# Reading a minibinder's interface with a PemK/MazF family toxin

The binder covers a surface where several strands of the target meet neighbouring loops, mixing hydrophobic side chains with polar and positively charged ones. The target is a bacterial PemK/MazF family toxin from a type II toxin-antitoxin system. The binder has 94 residues and faces it mainly with its second and third helices.

Target sequence: MTPGDVVLISLPQLGGGPSKLRPALILATLPGPYQNLLICGISTQLHLIEANWDELIQTADPDFAPSGLRCDSVIRLSYLYAADQGELLGVIGAIDPVRLARLRQRLSDHFKS

Starting binder: GKKKVTIEIPYDKDNLKKSAREALKELRKFLKRVKKSGKSKNVKKYFDALKDLEKEYKDDDPDYEEVIYSVYFLARFILNNVEDYEAQVVIVDN

Co-folded model of the target and the binder:
């Protein structure tokens, strides 16, 4: 699995509660011996979008079909999780490398500020 | 050869609770076929994921639409990883 992959994972809920099976985006591999992955959640609840931060992936987008997603979705950049590879059920698709680069740049710019 | 199978996941925007229930039933029927086929070492893992979705369905305030899409994603993933099926998973709108 590589950054840009869309994966299916039992994702811990923000604020606690049982994990729920949801799609997520692999943003990066993390250094160290565990090969952990930095991921962010993907949601169909479009009203959760944070303007100028989150990103829609829509049925009309060229990378929608390859992503494995089924409907318009929000890539939620604040829903970050450092996942062990064993927590992933597996890969369902991938987003376009240009989109991934844009999302990673957004996070990087935020951390530098 | 691969067997061609279509898994239909119902979607009625006016009754998402019923749609989620039927989606879970369709996935359970499919997983039973996968189990009987003996072609996957991951069947327990798939049933555990299904049980988690069934628990979500029974929560106090479930997001039924997210359950339906999670059934879809799980079904597609299983099909891609339990080879010998050339199948599609379709959401059937009402």
């Amino acid at each position: 699995m590589t950054p840009g992959d869309v994966v299916l994972i039992s994702l811990p809920q923000l604020g606690g509660g049982p994990s729920k099976l949801r799609p997520a985006l692999i943003l990066a591999t993390l250094p160290g011996p565990y090969q952990n992955l930095l991921i962010c959640g993907i949601s169909t609840q479009l009203h959760l979008i944070e303007a100028n931060w989150d990103e829609l992936i829509q049925t009309a987008d060229p990378d929608f079909a390859p992503s494995g997603l089924r409907c318009d979705s929000v890539i939620r950049l604040s829903y970050l999780y450092a996942a062990d590879q064993g927590e992933l059920l597996g890969v369902i698709g991938a987003i376009d490398p240009v989109r991934l680069a844009r999302l990673r740049q957004r996070l990087s710019d935020h951390f530098k500020s | 050869g691969k067997k061609k199978v279509t898994i239909e996941i119902p979607y009625d925007k006016d009754n998402l609770k019923k749609s989620a229930r039927e989606a879970l039933k369709e996935l359970r029927k499919f997983l039973k076929r996968v189990k009987k086929s003996g072609k996957s070492k991951n069947v327990k893992k798939y049933f555990d994921a299904l049980k988690d979705l069934e628990k979500e369905y029974k929560d106090d305030d479930p997001d039924y639409e997210e359950v339906i899409y999670s059934v879809y994603f799980l079904a597609r993933f299983i099909l891609n990883n339990v080879e010998d099926y050339e199948a599609q998973v379709v959401i059937v709108d009402n």

All structures and binding outcomes here are computed, and none is measured. Each mutant is compared with the parent sequence, meaning the best design up to that point, and its substitutions carry forward only if it becomes the new parent. Substitutions are always in the binder, and target residues are marked as such.

## Helices 2 and 3 and the loop between them

Does Ser70 to Asp, in helix 3, weaken or strengthen binding?

Prediction: It weakens binding greatly. Ser70 hydrogen-bonds to target Arg22 and the backbone of target Leu21, whereas the mutant has no reliable placement. Despite the nearby arginine, a charge probably sits poorly against the leucine.

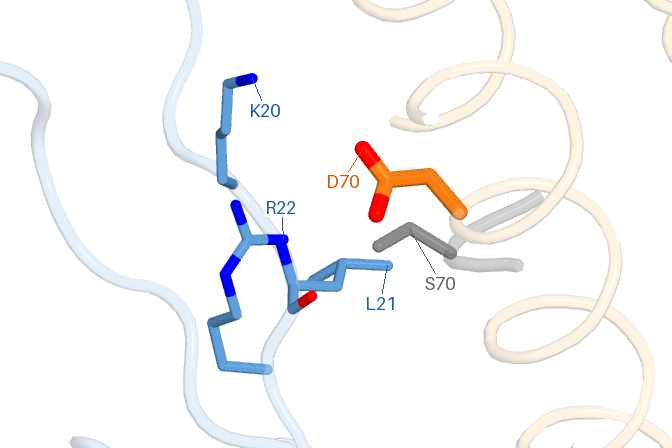
Ser70 to Asp beside target Lys20, Leu21 and Arg22, with the old side chain gray, the new one orange and target residues blue. These views use one predicted model apiece and draw its polar contacts as dashes; only those that persist from model to model count as bonds in the text.

Would a mutant with Asp52 to Leu and Leu53 to Phe, both in helix 2, bind better or worse?

Prediction: Much worse. In the parent, Asp52 makes no lasting contact and Leu53 rests against target Leu21. The mutant's position is uncertain. Phenylalanine may be too bulky, but the pair hides each substitution's share.

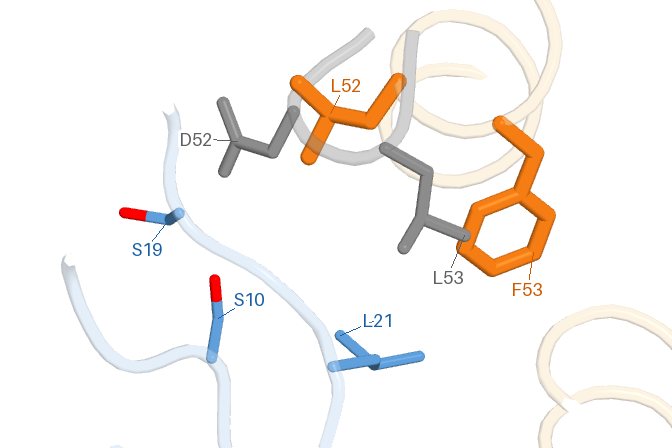
Asp52 to Leu and Leu53 to Phe near target Ser10, Ser19 and Leu21.

True or false: Asp63 to Arg in the loop, with Tyr69 to Phe in helix 3, leaves binding about equal?

Prediction: False; it binds far worse. Asp63 hydrogen-bonds to target Gln45, and Tyr69 lies against target Thr44, Arg70 and Cys71. No dependable complex emerges. The added positive charge or the missing hydroxyl could be responsible.

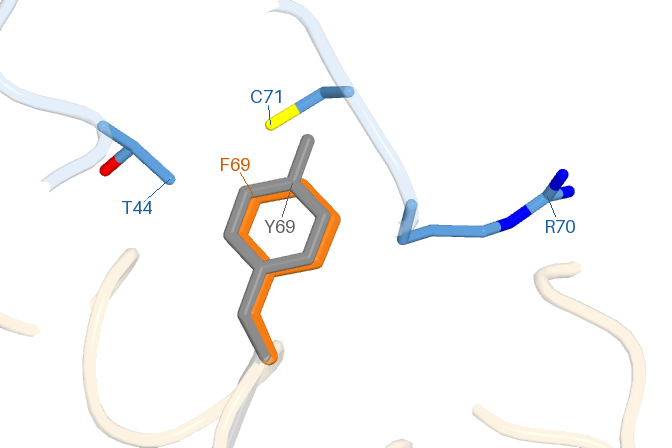
Tyr69 to Phe, laid onto the parent's pose, with target Thr44, Arg70 and Cys71.

Do Ser70 to Val and Phe73 to Glu, both in helix 3, weaken or strengthen binding?

Prediction: They strengthen it greatly, and this mutant becomes the parent. Val70 trades serine's hydrogen bonds for packing against target Leu21, a plausible hydrophobic match. Glu73 keeps phenylalanine's contacts with target Leu8 and Ile92 but gives up target Pro23 and Leu69. Nearby, binder Leu74 shifts from target Leu21 to Leu8. Neither substitution can be credited alone.

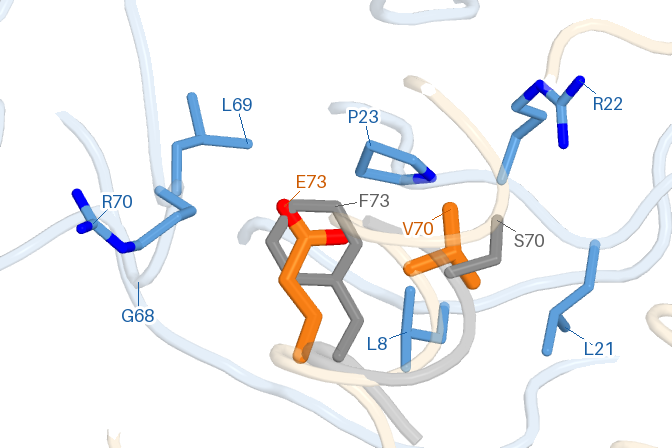
Ser70 to Val and Phe73 to Glu among target Leu8, Leu21, Arg22, Pro23 and Leu69.

Is binding better or worse with Glu66 to Lys and Glu73 to Leu in helix 3?

Prediction: Neither; it is about the same, and the parent stays. Glu66 forms a salt bridge with target Arg22 and hydrogen-bonds to target Thr44. Lys66 instead puts like charges together but hydrogen-bonds to target Gln45. Leu73 adds packing against target Pro23, and binder Asp59 pairs with target Lys20, so gains may offset losses.

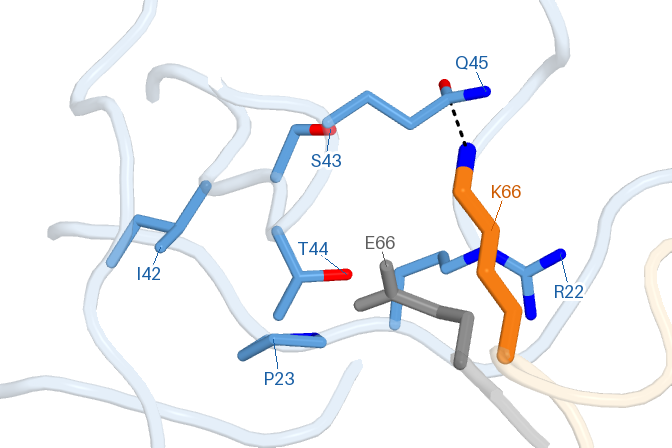
Glu66 to Lys near target Arg22, Thr44 and Gln45.

True or false: Ala49 to Glu in helix 2, with Glu73 to Asn, makes little difference?

Prediction: False; binding is far worse. Ala49 only grazes target Leu21 and Leu89, while Glu73 lies against target Leu8 and Ile92. The mutant cannot be placed with confidence. A charge between leucines may be costly, as may the shorter polar side chain at 73.

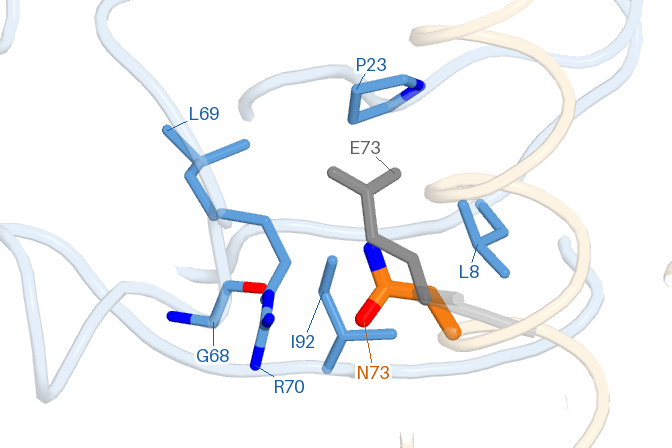
Glu73 to Asn near target Leu8, Pro23 and Ile92.

Does Asp59 to Glu, in the loop, weaken or strengthen binding?

Prediction: Neither; it holds steady, and Asp59 stays. Aspartate just brushes target Pro18, while the longer glutamate reaches target Lys20 for a salt bridge. Such a pair may gain little if water already satisfies both charges.

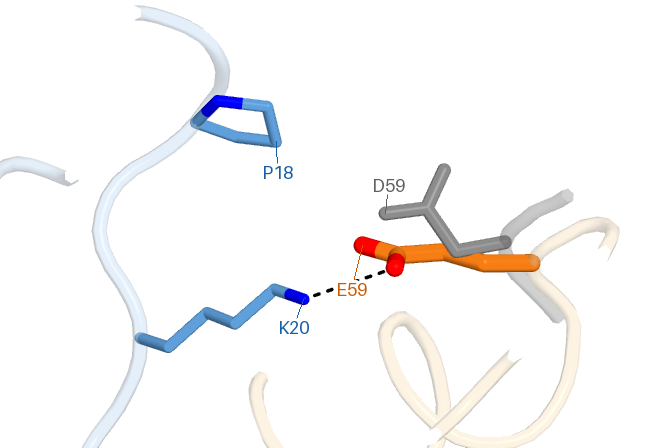
Asp59 to Glu beside target Pro18 and Lys20.

Would Asp52 to Leu on its own bind better or worse?

Prediction: Better, giving a new parent. Asp52, which by now hydrogen-bonds to target Ser10, gives way to a leucine nestled against target Ser10 and Leu21. Covering more hydrophobic surface probably outweighs the lost bond. This casts suspicion on Phe53 in the earlier pair, although that mutant had a different parent.

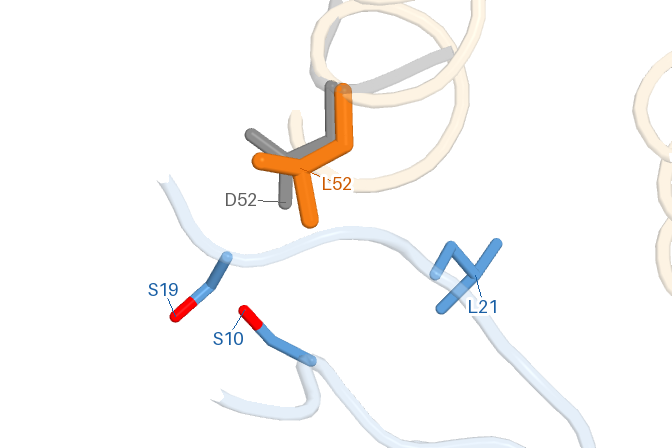
Asp52 to Leu beside target Ser10, Ser19 and Leu21.

## Contacts with the target's strands and basic residues

True or false: Glu73 to Lys, with Ile91 to Val in strand 2, binds about as well as the parent?

Prediction: False; it binds much worse. Lys73 keeps target Leu8 and Ile92 and adds target Leu69, but brings positive charge near target Arg70. Val91 hardly reaches that arginine, against which Ile91 packs, and binder Leu52 loses target Leu21. Charge, lost packing or both could matter.

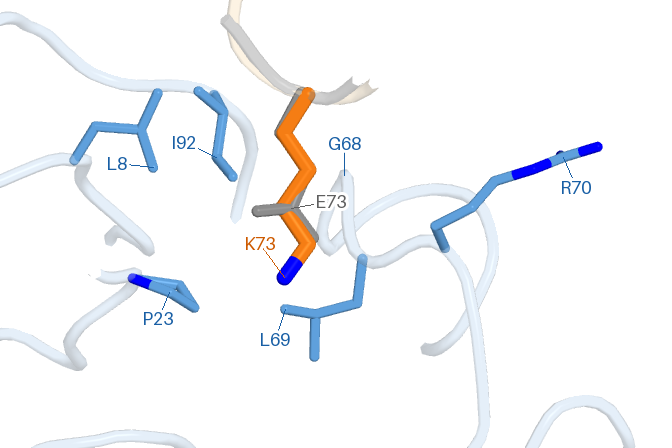
Glu73 to Lys among target Leu8, Leu69, Arg70 and Ile92.

Do Lys45 to Arg in helix 2 and Phe77 to Arg in helix 3 weaken or strengthen binding?

Prediction: They weaken it sharply. Phe77 covers target Leu89, Gly90, Val91 and Ile92, whereas Arg77 keeps only the glycine. Lys45 skims target Leu89; Arg45 packs against it and hydrogen-bonds to the backbone of target Leu88. Those gains apparently cannot offset losing both the ring and binder Leu52's contacts.

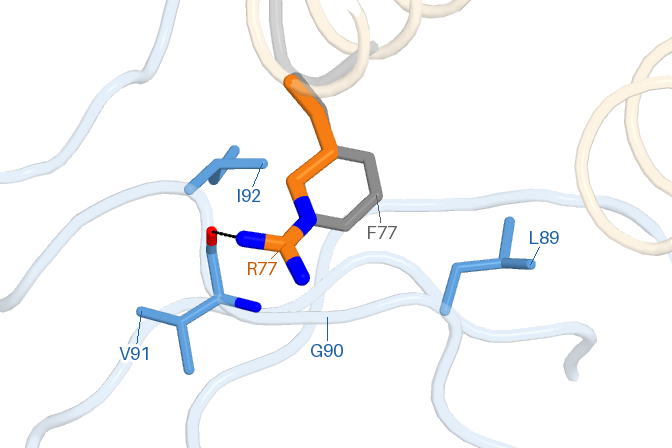
Phe77 to Arg over target Leu89, Gly90, Val91 and Ile92.

Is binding better or worse with Glu56 to Phe in helix 2?

Prediction: Far worse. Glu56 forms salt bridges with target Lys20 and Arg22, and without it the binder finds no convincing position. An uncharged ring cannot replace those pairings, which suggests the acid matters.

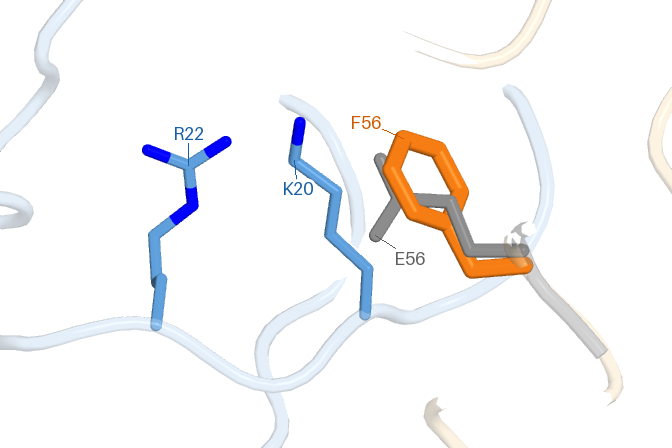
Glu56 to Phe beside target Lys20 and Arg22.

True or false: Leu53 to Arg with Glu73 to Gln leaves binding about equal?

Prediction: False; it drops steeply. The parent's Leu53 meets target Leu21, and its Glu73 meets target Leu8 and Ile92. The mutant's arrangement is unresolved. Glutamine preserves glutamate's shape, so arginine against a leucine is the likelier culprit, though this is unproven.

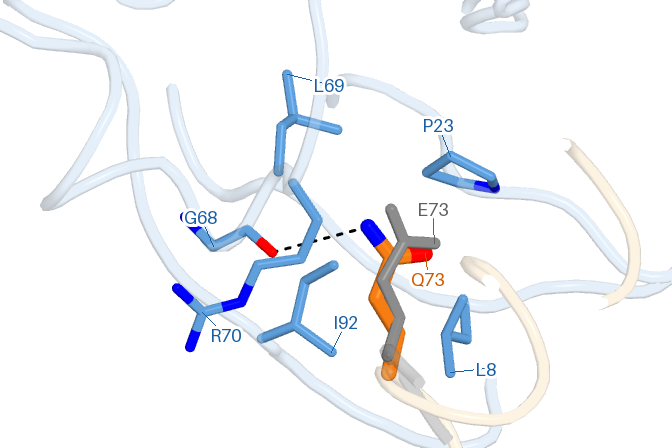
Glu73 to Gln near target Leu8, Arg70 and Ile92.

Do Leu53 to Met and Tyr69 to Glu weaken or strengthen binding?

Prediction: Neither; it is steady, and the parent stays. Flexible, hydrophobic Met53 still packs against target Leu21. Glu69 keeps tyrosine's contacts with target Arg70 and Cys71, reaches target Thr44 and forms a salt bridge with the arginine. Binder Leu52 loses its contacts, perhaps cancelling any gain.

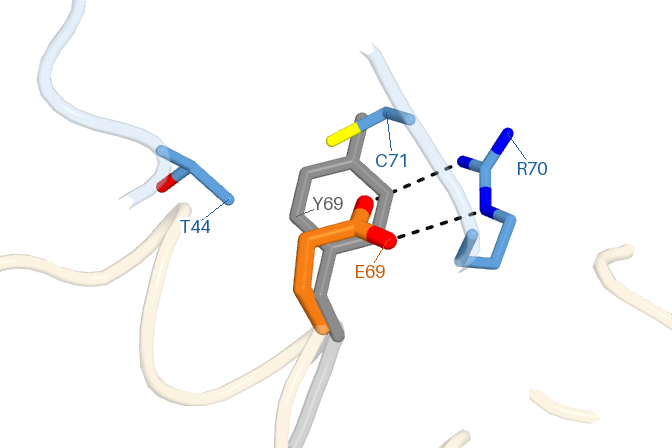
Tyr69 to Glu beside target Thr44, Arg70 and Cys71.

Would Glu56 to Arg, with Leu74 to Gln in helix 3, bind better or worse?

Prediction: Much worse, with no trustworthy binding arrangement. Arginine replaces the acid that pairs with target Lys20 and Arg22, inviting repulsion. Glutamine puts a polar group where Leu74 meets target Leu8. Both may hurt.

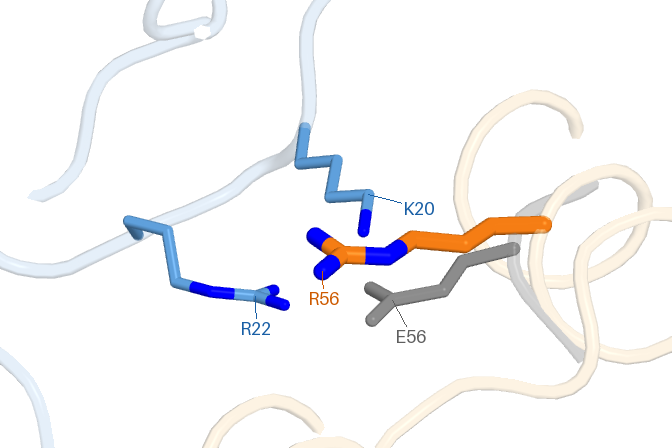
Glu56 to Arg, laid onto the parent's pose, with target Lys20 and Arg22.

True or false: Glu56 to Arg with Phe77 to Trp binds about as well as the parent?

Prediction: False; it binds far worse, and its placement is unclear. Again the acid facing target Lys20 and Arg22 is gone. Tryptophan might crowd the strand from target Leu89 to Ile92, but the charge reversal could explain the result by itself.

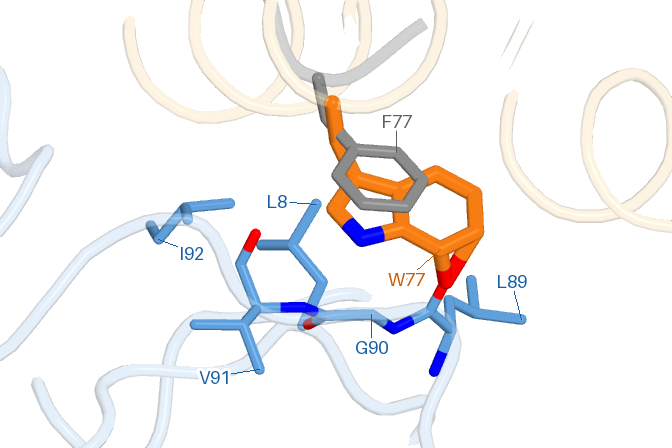
Phe77 to Trp beside target Leu8 and Leu89 through Ile92.

## The rim and core of the helical face

Do Lys45 to Asn and Tyr46 to Phe, in helix 2, weaken or strengthen binding?

Prediction: Neither; it changes little, and the parent is kept. Position 45 grazes target Leu89 with either side chain, while Phe46 touches it more lightly than Tyr46 does. This edge seems tolerant.

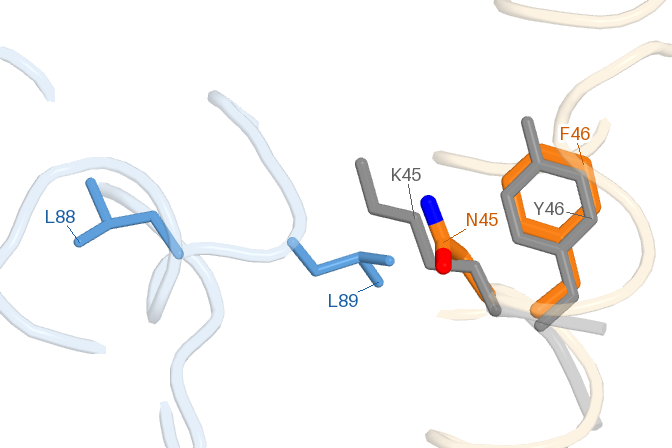
Lys45 to Asn and Tyr46 to Phe near target Leu88 and Leu89.

Is binding better or worse with Val70 to Ala?

Prediction: Worse, so valine stays. Val70 packs against target Leu21, whereas alanine only brushes target Leu21 and Arg22. Its neighbours gain contacts, including binder Leu74 with target Leu21, yet these seem not to replace valine's hydrophobic bulk.

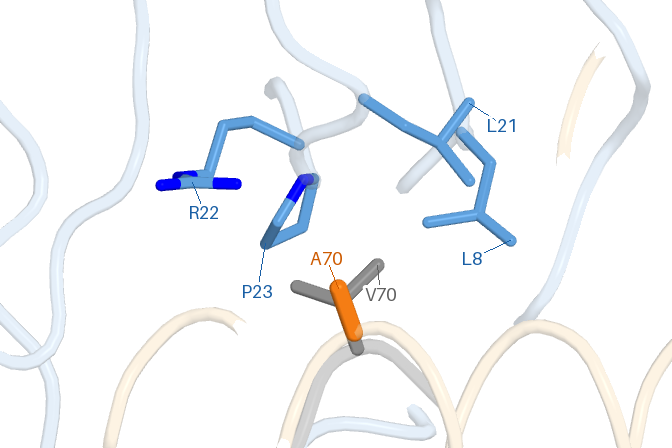
Val70 to Ala among target Leu8, Leu21, Arg22 and Pro23.

True or false: Lys55 to Asp in helix 2, with Asp84 to Gly in a loop, leaves binding about equal?

Prediction: False; it binds better and becomes the parent. Lys55 lightly touches target Pro18, but Asp55 has no persistent contact, nor does either residue at 84. Binder Leu74 gains packing against target Leu21. Direct contacts at the substituted positions do not explain the improvement.

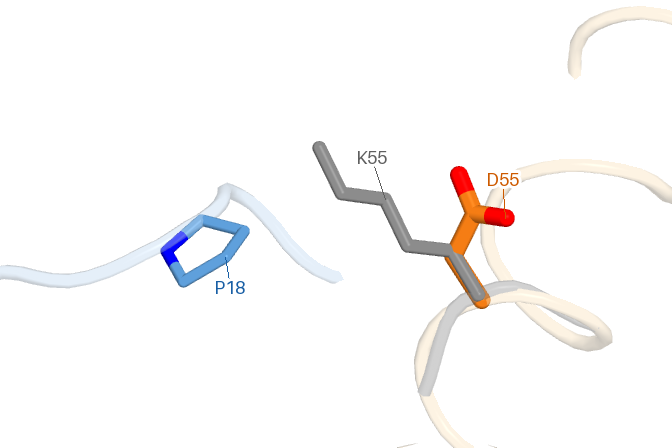
Lys55 to Asp near target Pro18.

Do Lys41 to Glu in a loop and Val71 to Thr in helix 3 weaken or strengthen binding?

Prediction: Neither; it is steady, and the parent remains. Neither position holds a contact with the target before or after, which probably explains the tolerance.

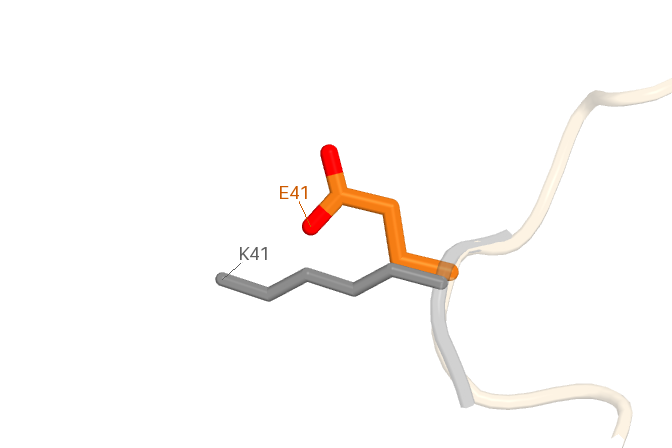
Lys41 to Glu, with no target residue close enough to draw.

## What this target wants from a binder

The best design carries Asp52 to Leu, Lys55 to Asp, Ser70 to Val, Phe73 to Glu and Asp84 to Gly. It is predicted to bind far better than the starting design, with a confidently modelled interface.

Final binder: GKKKVTIEIPYDKDNLKKSAREALKELRKFLKRVKKSGKSKNVKKYFDALKLLEDEYKDDDPDYEEVIYVVYELARFILNNVEGYEAQVVIVDN

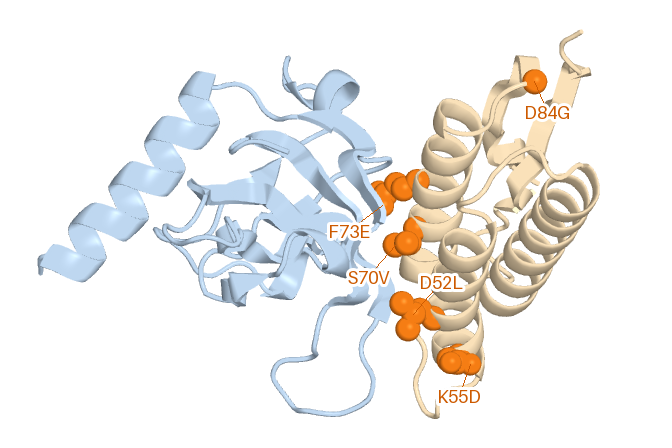
The final complex, with the target pale blue, the binder pale orange and side chains that differ from the start as orange spheres.

The predictions favor hydrophobic packing around target Leu21, supplied by binder Leu52, Leu53, Val70 and Leu74. Single substitutions support leucine over aspartate at 52 and valine over alanine at 70, where aspartate fares badly. Methionine at 53 is tolerated in the pair tested. Binder Phe77 covers target Leu89 through Ile92, and Ile91 rests on target Arg70; both are worth keeping, though they are changed only in pairs.

The predictions also favor an acid at binder position 56, facing target Lys20 and Arg22. Binder Glu66 and Tyr69 contribute contacts but can be replaced in some combinations. At 73, glutamate or leucine serves against target Leu8 and Ile92, while mutants carrying asparagine, glutamine or lysine fare poorly, always alongside another substitution.

Avoid removing the acid at 56, and be wary of placing charges or oversized rings against target Leu21. An extra salt bridge at the rim does not by itself promise stronger predicted binding.